Nanobody variants against muconolactone Delta-isomerase

The target is muconolactone Delta-isomerase: MLFHVKMIVKLPVDMDPGKAFKLKADEKELAQGLMREGKWRRLWRIAGQYANYSVFDVASVQELHDTLMQLPLFPYMEIEVNPLCRHPSSIREDDSWSNLKKAGVRRPINPRHHNYKTRPEP

The starting nanobody, numbered sequentially rather than by an antibody scheme, is: EVQLVESGGGVVQPGGSLRLSCAASGFIFSRFIMSWVRQAPGKGPEWVSRIFFSGEQKYYADSVKGRFTISRDNSKNTLYLQMNSLRPEDTALYYCARWSADPTLLTSSSQGTLVTVSS

A model of the two together, with the target as the first chain:
Amino acid sequence: MLFHVKMIVKLPVDMDPGKAFKLKADEKELAQGLMREGKWRRLWRIAGQYANYSVFDVASVQELHDTLMQLPLFPYMEIEVNPLCRHPSSIREDDSWSNLKKAGVRRPINPRHHNYKTRPEP
Amino acid sequence: EVQLVESGGGVVQPGGSLRLSCAASGFIFSRFIMSWVRQAPGKGPEWVSRIFFSGEQKYYADSVKGRFTISRDNSKNTLYLQMNSLRPEDTALYYCARWSADPTLLTSSSQGTLVTVSS
């Protein structure tokens, strides 16, 4: 299932800078790991805000919740969730979630999405 | 209710090996990032290792890199830590933990397993 997720981060203004740095570093590591496993499919900065628009590809609402609550910044987030379905006017094959694509079809290749490399070592 | 039960600790000589196990129940194990944390006598908790859902992405504290290997078996709801080339400074009580932003999800019943490295 695809979910559009808006996350707004509101850190306390008096948070220890060392703590804030570690939370942000841990968040980045976890977010990138979720992207490599295919659960966090899209991530965009909302320009001018400490916030993002994201698309998650997970099996259920419960899996989405379990995933979001593991984020180090979760206690400081305001989160909006909208479940998505495929639009009948869509022409992009990658507008579907991965479970539909397992029905005996090869995964579609979108040249604009293809081939970003994750670093293969820690 | 969430339960995590550690086993496999013991007394070993420096350079020895141990394999820790963590049996998980009361939650969907494959949905959670899992970690090992240790606490040496008189010290605060120290994160040791973390493993993502599929088991392919693994992370280690610098103090254990190259010596310890984390793994998971999602079909058996079990987390593992293979500890090789053990040193006296690895002596600690070892806990498995579910990664969560809510610490109340981590407080249930984990007693840990003791690892003592001494000659």

All structures and binding outcomes here come from computed models of the complex, and none is measured.

Round 1. Is the binder's Y59K variant worth pursuing for binding?

Result: Yes, it is predicted to bind better than the start. Binder Y59 rests against target E29, and lysine keeps that contact while adding a salt bridge. Pairing a positive side chain with this acid probably explains the gain. The variant becomes the baseline, the design on which the next swap is made.

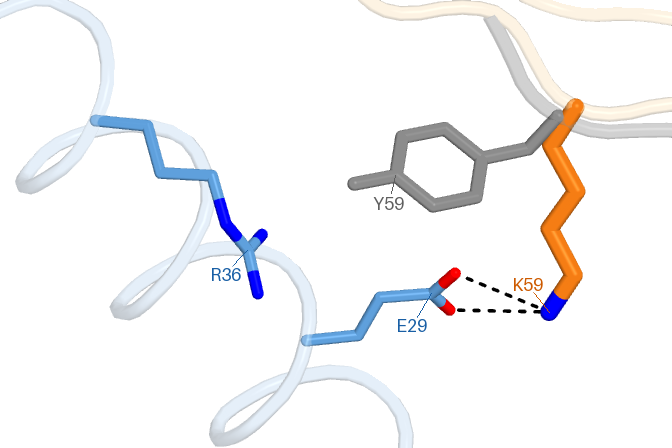
Y59K near target E29 and R36, with the old side chain gray, the new one orange and target residues blue. The close-ups each come from a single predicted structure, whose polar contacts are dashed; the text counts only contacts that most of the models share.

Round 2. How would Q57S change the binder's engagement with the target?

Result: It greatly weakens predicted engagement. Binder Q57 lies against target G33 and R36 and hydrogen-bonds to E37 and the G33 backbone. The serine variant cannot be placed reliably, so its contacts are unknown, but serine may be too short to reach these partners. The baseline keeps Q57.

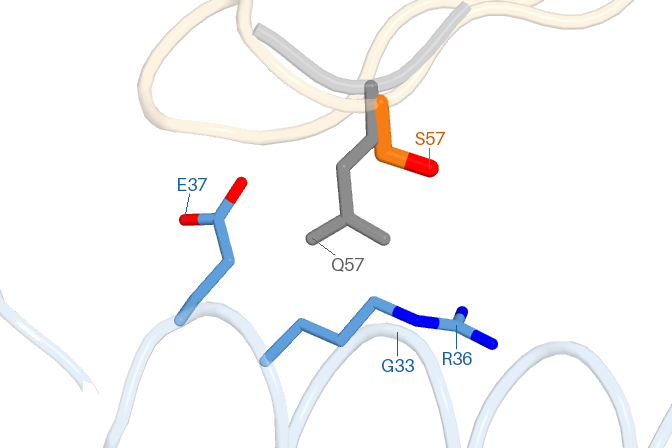
Q57S laid onto the earlier design's pose, with target G33, R36 and E37.

Round 3. Is the R31P variant predicted to improve on the baseline?

Result: No, it is a step backward. Binder R31 touches target E63, forms a salt bridge with D66 and hydrogen-bonds through its backbone to Q70. With proline, the model finds no dependable binding arrangement. Proline has no charge or backbone NH and restricts loop shape, any of which could matter. R31 stays.

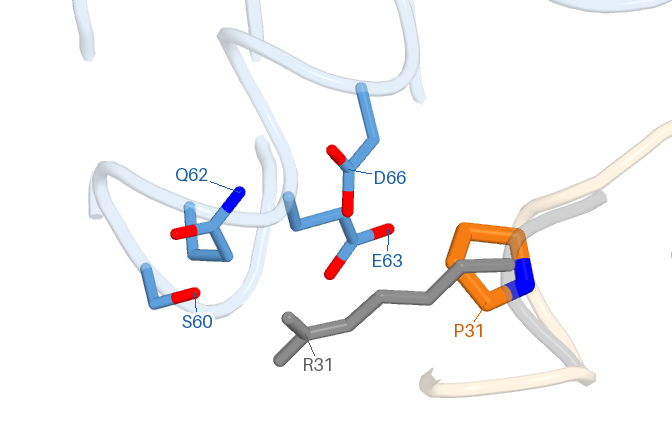
R31P with target S60, Q62, E63 and D66.

Round 4. Do R31N and W99I together cost us anything in binding?

Result: No, they gain predicted binding. Binder N31 trades the salt bridge with target D66 for a hydrogen bond and close packing, while keeping the E63 contact and the backbone bond to Q70. Binder W99 leans on target L30 in the baseline, whereas I99 only grazes Q70. A compact polar residue may suit position 31, or less bulk may suit 99, but the effects cannot be separated. Both swaps enter the baseline.

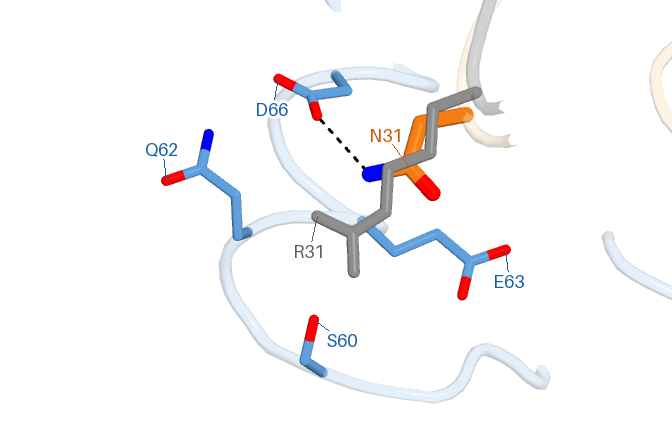
R31N with target S60, Q62, E63 and D66.

Round 5. Does the variant with K59Y and D102P enhance binding?

Result: No, it reduces predicted binding. Binder Y59 gives up the salt bridge to target E29 and merely brushes R36. Binder D102 has faint contacts with target M69 and F74, while P102 has no lasting partner, and neighbouring A101 leaves target P72. Round 1 suggests that losing lysine contributes, though proline may too. Neither swap is kept.

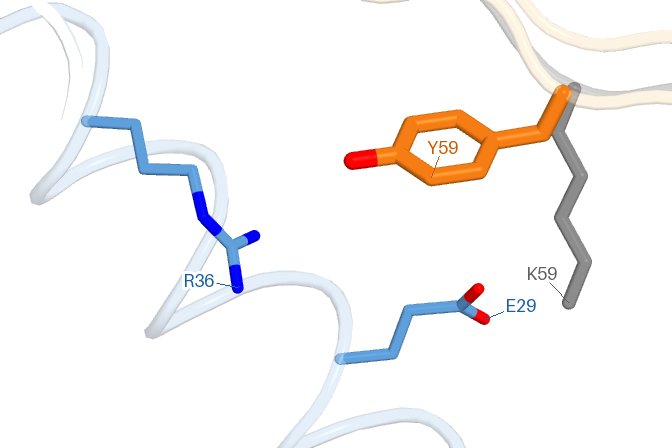
K59Y with target E29 and R36.

Round 6. How does I99D alter the way the binder recognises the target?

Result: Predicted recognition worsens. The light touch of binder I99 on target Q70 disappears, aspartate finds no consistent partner, and binder F52 loses contact with target E37. An unpaired negative charge may be costly beside this acid-rich surface. The baseline retains I99.

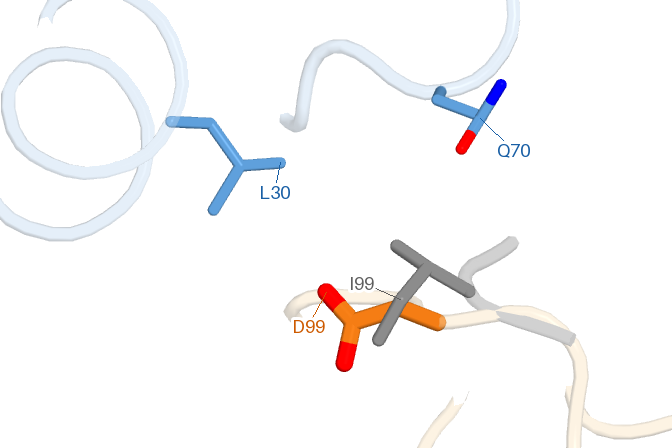
I99D with target L30 and Q70.

Round 7. Is the L105I variant worth pursuing?

Result: Not for binding, which is predicted to stay about the same. Binder L105 has no regular contact with the target, whereas I105 settles against target M69, and binder I99 sits more firmly on target Q70. Added contacts do not always bring an advantage, and the baseline keeps L105.

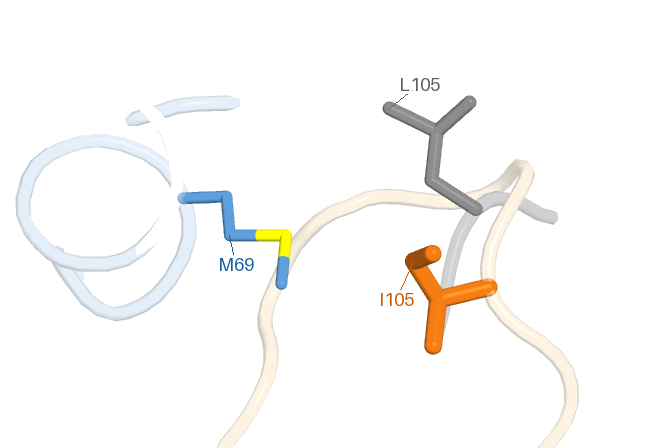
L105I with target M69, the old binder laid onto the new pose.

Round 8. How would F53H change the binder's engagement with the target?

Result: It strengthens modelled engagement. Binder F53 lies against target L34, E37 and K39. Histidine lets go of L34 but stays against E37 and K39, and it hydrogen-bonds to E37 through both side chain and backbone. A polar ring appears to suit this charged patch better than a purely hydrophobic one. H53 joins the baseline.

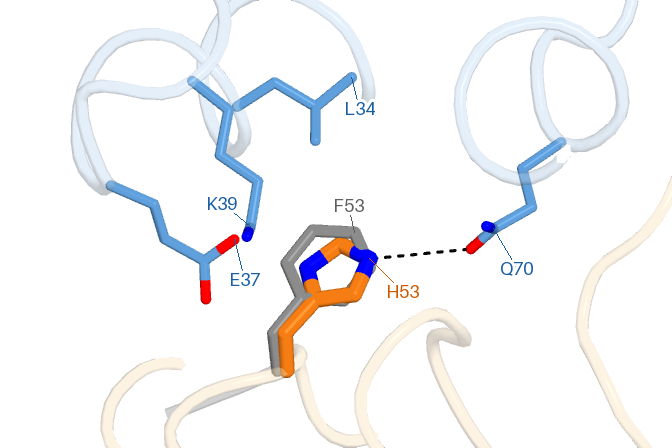
F53H with target L34, E37, K39 and Q70.

Round 9. Is the variant with H53F and K59Y predicted to improve on the baseline?

Result: No, it falls behind. Binder F53 regains target L34 but forfeits the hydrogen bonds to E37. Binder Y59 replaces the salt bridge to target E29 with glancing contacts on E29 and R36, and binder D102 comes away from target M69. This agrees with rounds 1 and 8, which test each position alone. H53 and K59 stay.

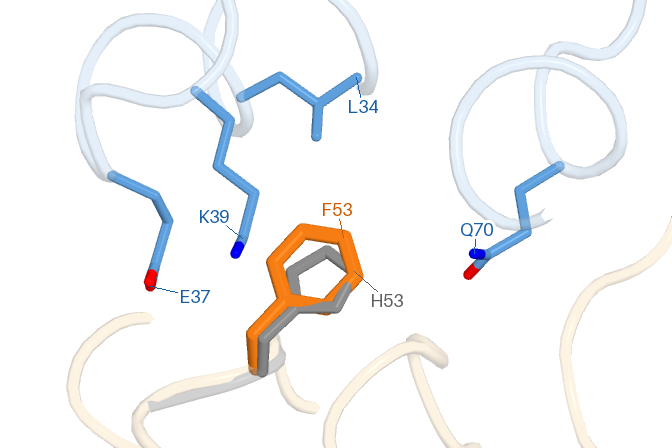
H53F with target L34, E37, K39 and Q70.

Round 10. Do S54R and S100W together cost us anything in binding?

Result: No, computed binding improves. Binder R54 keeps serine's backbone hydrogen bond to target E37, and also rests against that residue and bonds to its backbone. Binder S100 hydrogen-bonds to the backbone of target M69, whereas W100 bonds to that of D26 and covers D26, E29, L30 and P72.

Elsewhere, binder Q57 gains a hydrogen bond to target R36, and the backbone of binder R98 gains one to target Q70. Binder F52 leaves target L30, and binder A101 loses its links to target M69 and P72. Broader coverage of the target's helical surface plausibly outweighs these losses, though neither swap can be credited alone. Both are carried forward.

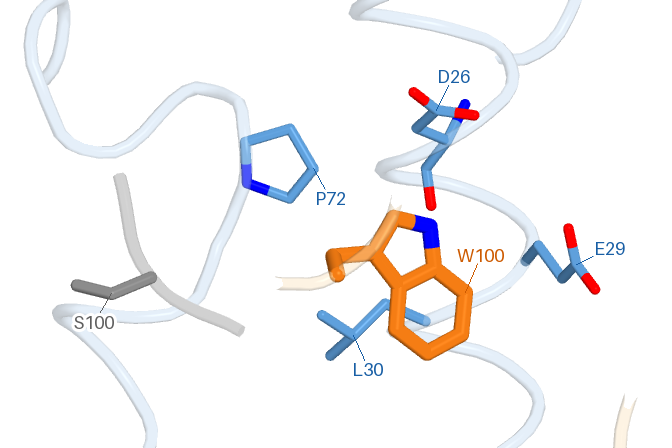
S100W with target D26, E29, L30 and P72, the old binder laid onto the new pose.

Round 11. Does the variant with R54S and I99W enhance binding?

Result: No, it is expected to reduce binding. Binder S54 retains only the backbone bond to target E37, and binder W99, like isoleucine, just skims target Q70. Binder F52 recovers target L30, but binder Q57 loses its bond to target R36. A looser hold around E37 or unproductive bulk at 99 could be responsible. The baseline keeps R54 and I99.

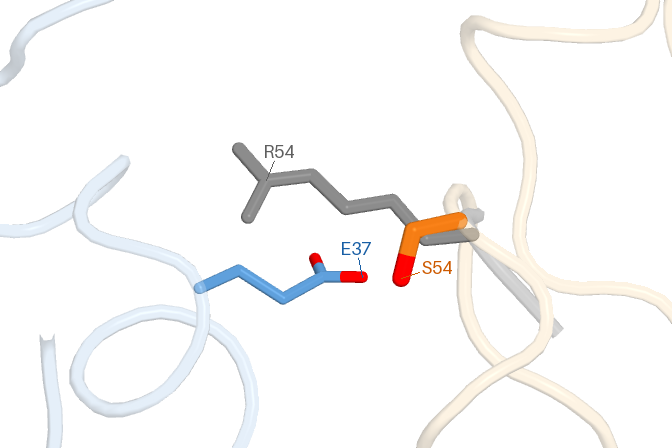
R54S with target E37.

Round 12. How does W100F alter the way the binder recognises the target?

Result: Predicted recognition improves. Binder F100 still covers target D26, E29 and L30, but lacks tryptophan's contact with P72 and its hydrogen bond to the D26 backbone. The contacts do not explain the gain, although the smaller ring may fit more easily. F100 enters the baseline.

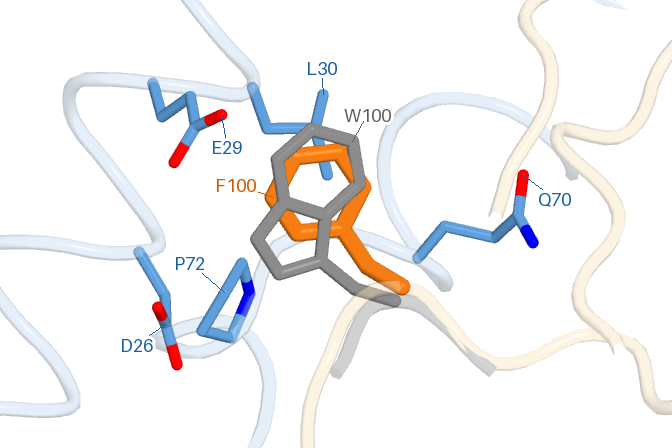
W100F with target D26, E29, L30, Q70 and P72.

Round 13. Is the variant with N31L and F32Y worth pursuing for binding?

Result: No, it is predicted to bind far worse. Binder L31 still touches target E63 but loses asparagine's packing and hydrogen bond with D66. Binder Y32 keeps phenylalanine's contacts with target D66 and Q70 and adds a hydrogen bond to D66. Leucine may be poorly suited to these acidic neighbours, but a penalty from tyrosine cannot be excluded. Both swaps are dropped.

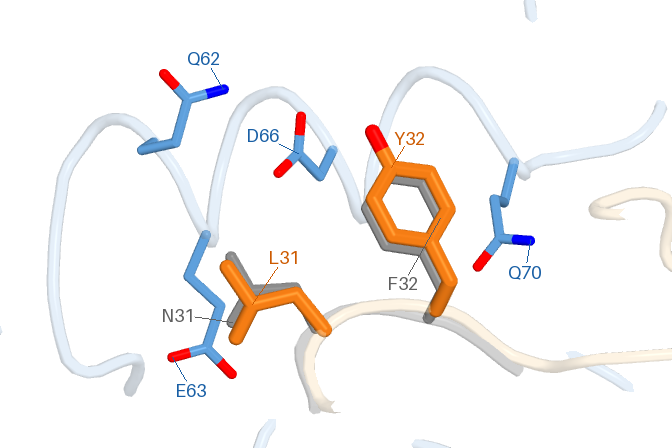
N31L and F32Y with target Q62, E63, D66 and Q70.

Round 14. How would K59N change the binder's engagement with the target?

Result: It sharply weakens predicted engagement. Binder K59 lies against target E29 and forms a salt bridge with it, while the asparagine variant's placement is too uncertain to show contacts. Short and neutral, asparagine probably supplies neither lysine's charge pairing nor tyrosine's reach. K59 stays.

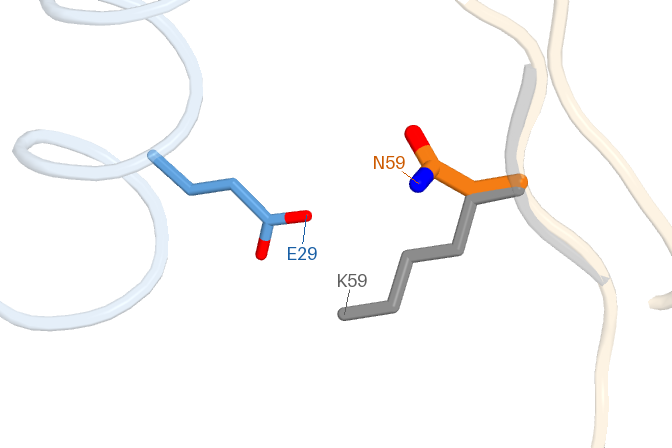
K59N laid onto the earlier design's pose, with target E29.

Round 15. Is the F32I variant predicted to improve on the baseline?

Result: No, the two are roughly equal. Binder I32 sits against target D66 and Q70 just as F32 does, suggesting that this contact does not require an aromatic ring. The baseline keeps F32.

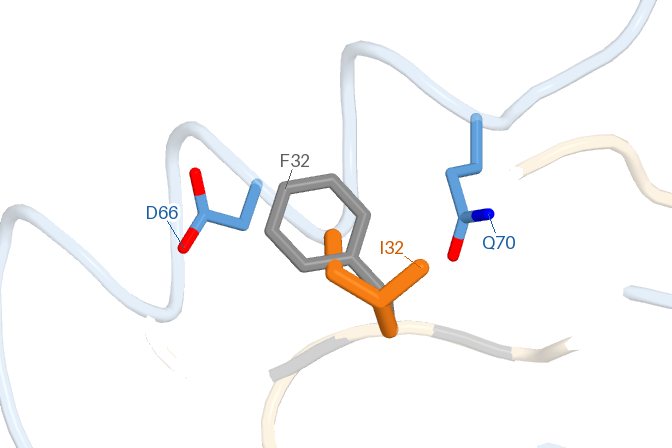
F32I with target D66 and Q70.

The best design overall comes from round 12 and carries R31N, F53H, S54R, Y59K, W99I and S100F relative to the start. It is predicted to bind far better than the starting nanobody, with a confidently modelled interface.

Its sequence is: EVQLVESGGGVVQPGGSLRLSCAASGFIFSNFIMSWVRQAPGKGPEWVSRIFHRGEQKKYADSVKGRFTISRDNSKNTLYLQMNSLRPEDTALYYCARIFADPTLLTSSSQGTLVTVSS

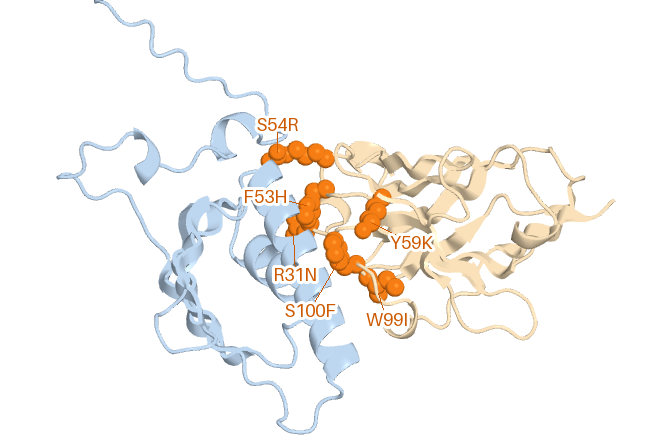
The whole final complex, with the target pale blue, the binder pale orange and side chains that differ from the start as orange spheres.

The predictions favor a binder that meets this largely helical, acid-rich site with positive charges and hydrogen bonds. Binder K59 and R50 pair with target E29. A polar ring at binder position 53 and a long polar side chain at 57 hold the target's G33 to K39 stretch, joined by binder R54, which is tested only alongside other swaps. Binder N31 bonds to target D66, and the backbones of binder I33 and R98 bond to target Q70.

For packing, the models favor phenylalanine over tryptophan at binder position 100, against target D26, E29 and L30. They accept phenylalanine or isoleucine at binder position 32 and lean toward isoleucine at 99. In the binder, they argue against tyrosine or asparagine at 59, serine at 57, phenylalanine at 53, proline at 31, aspartate at 99, and the combination of L31 with Y32.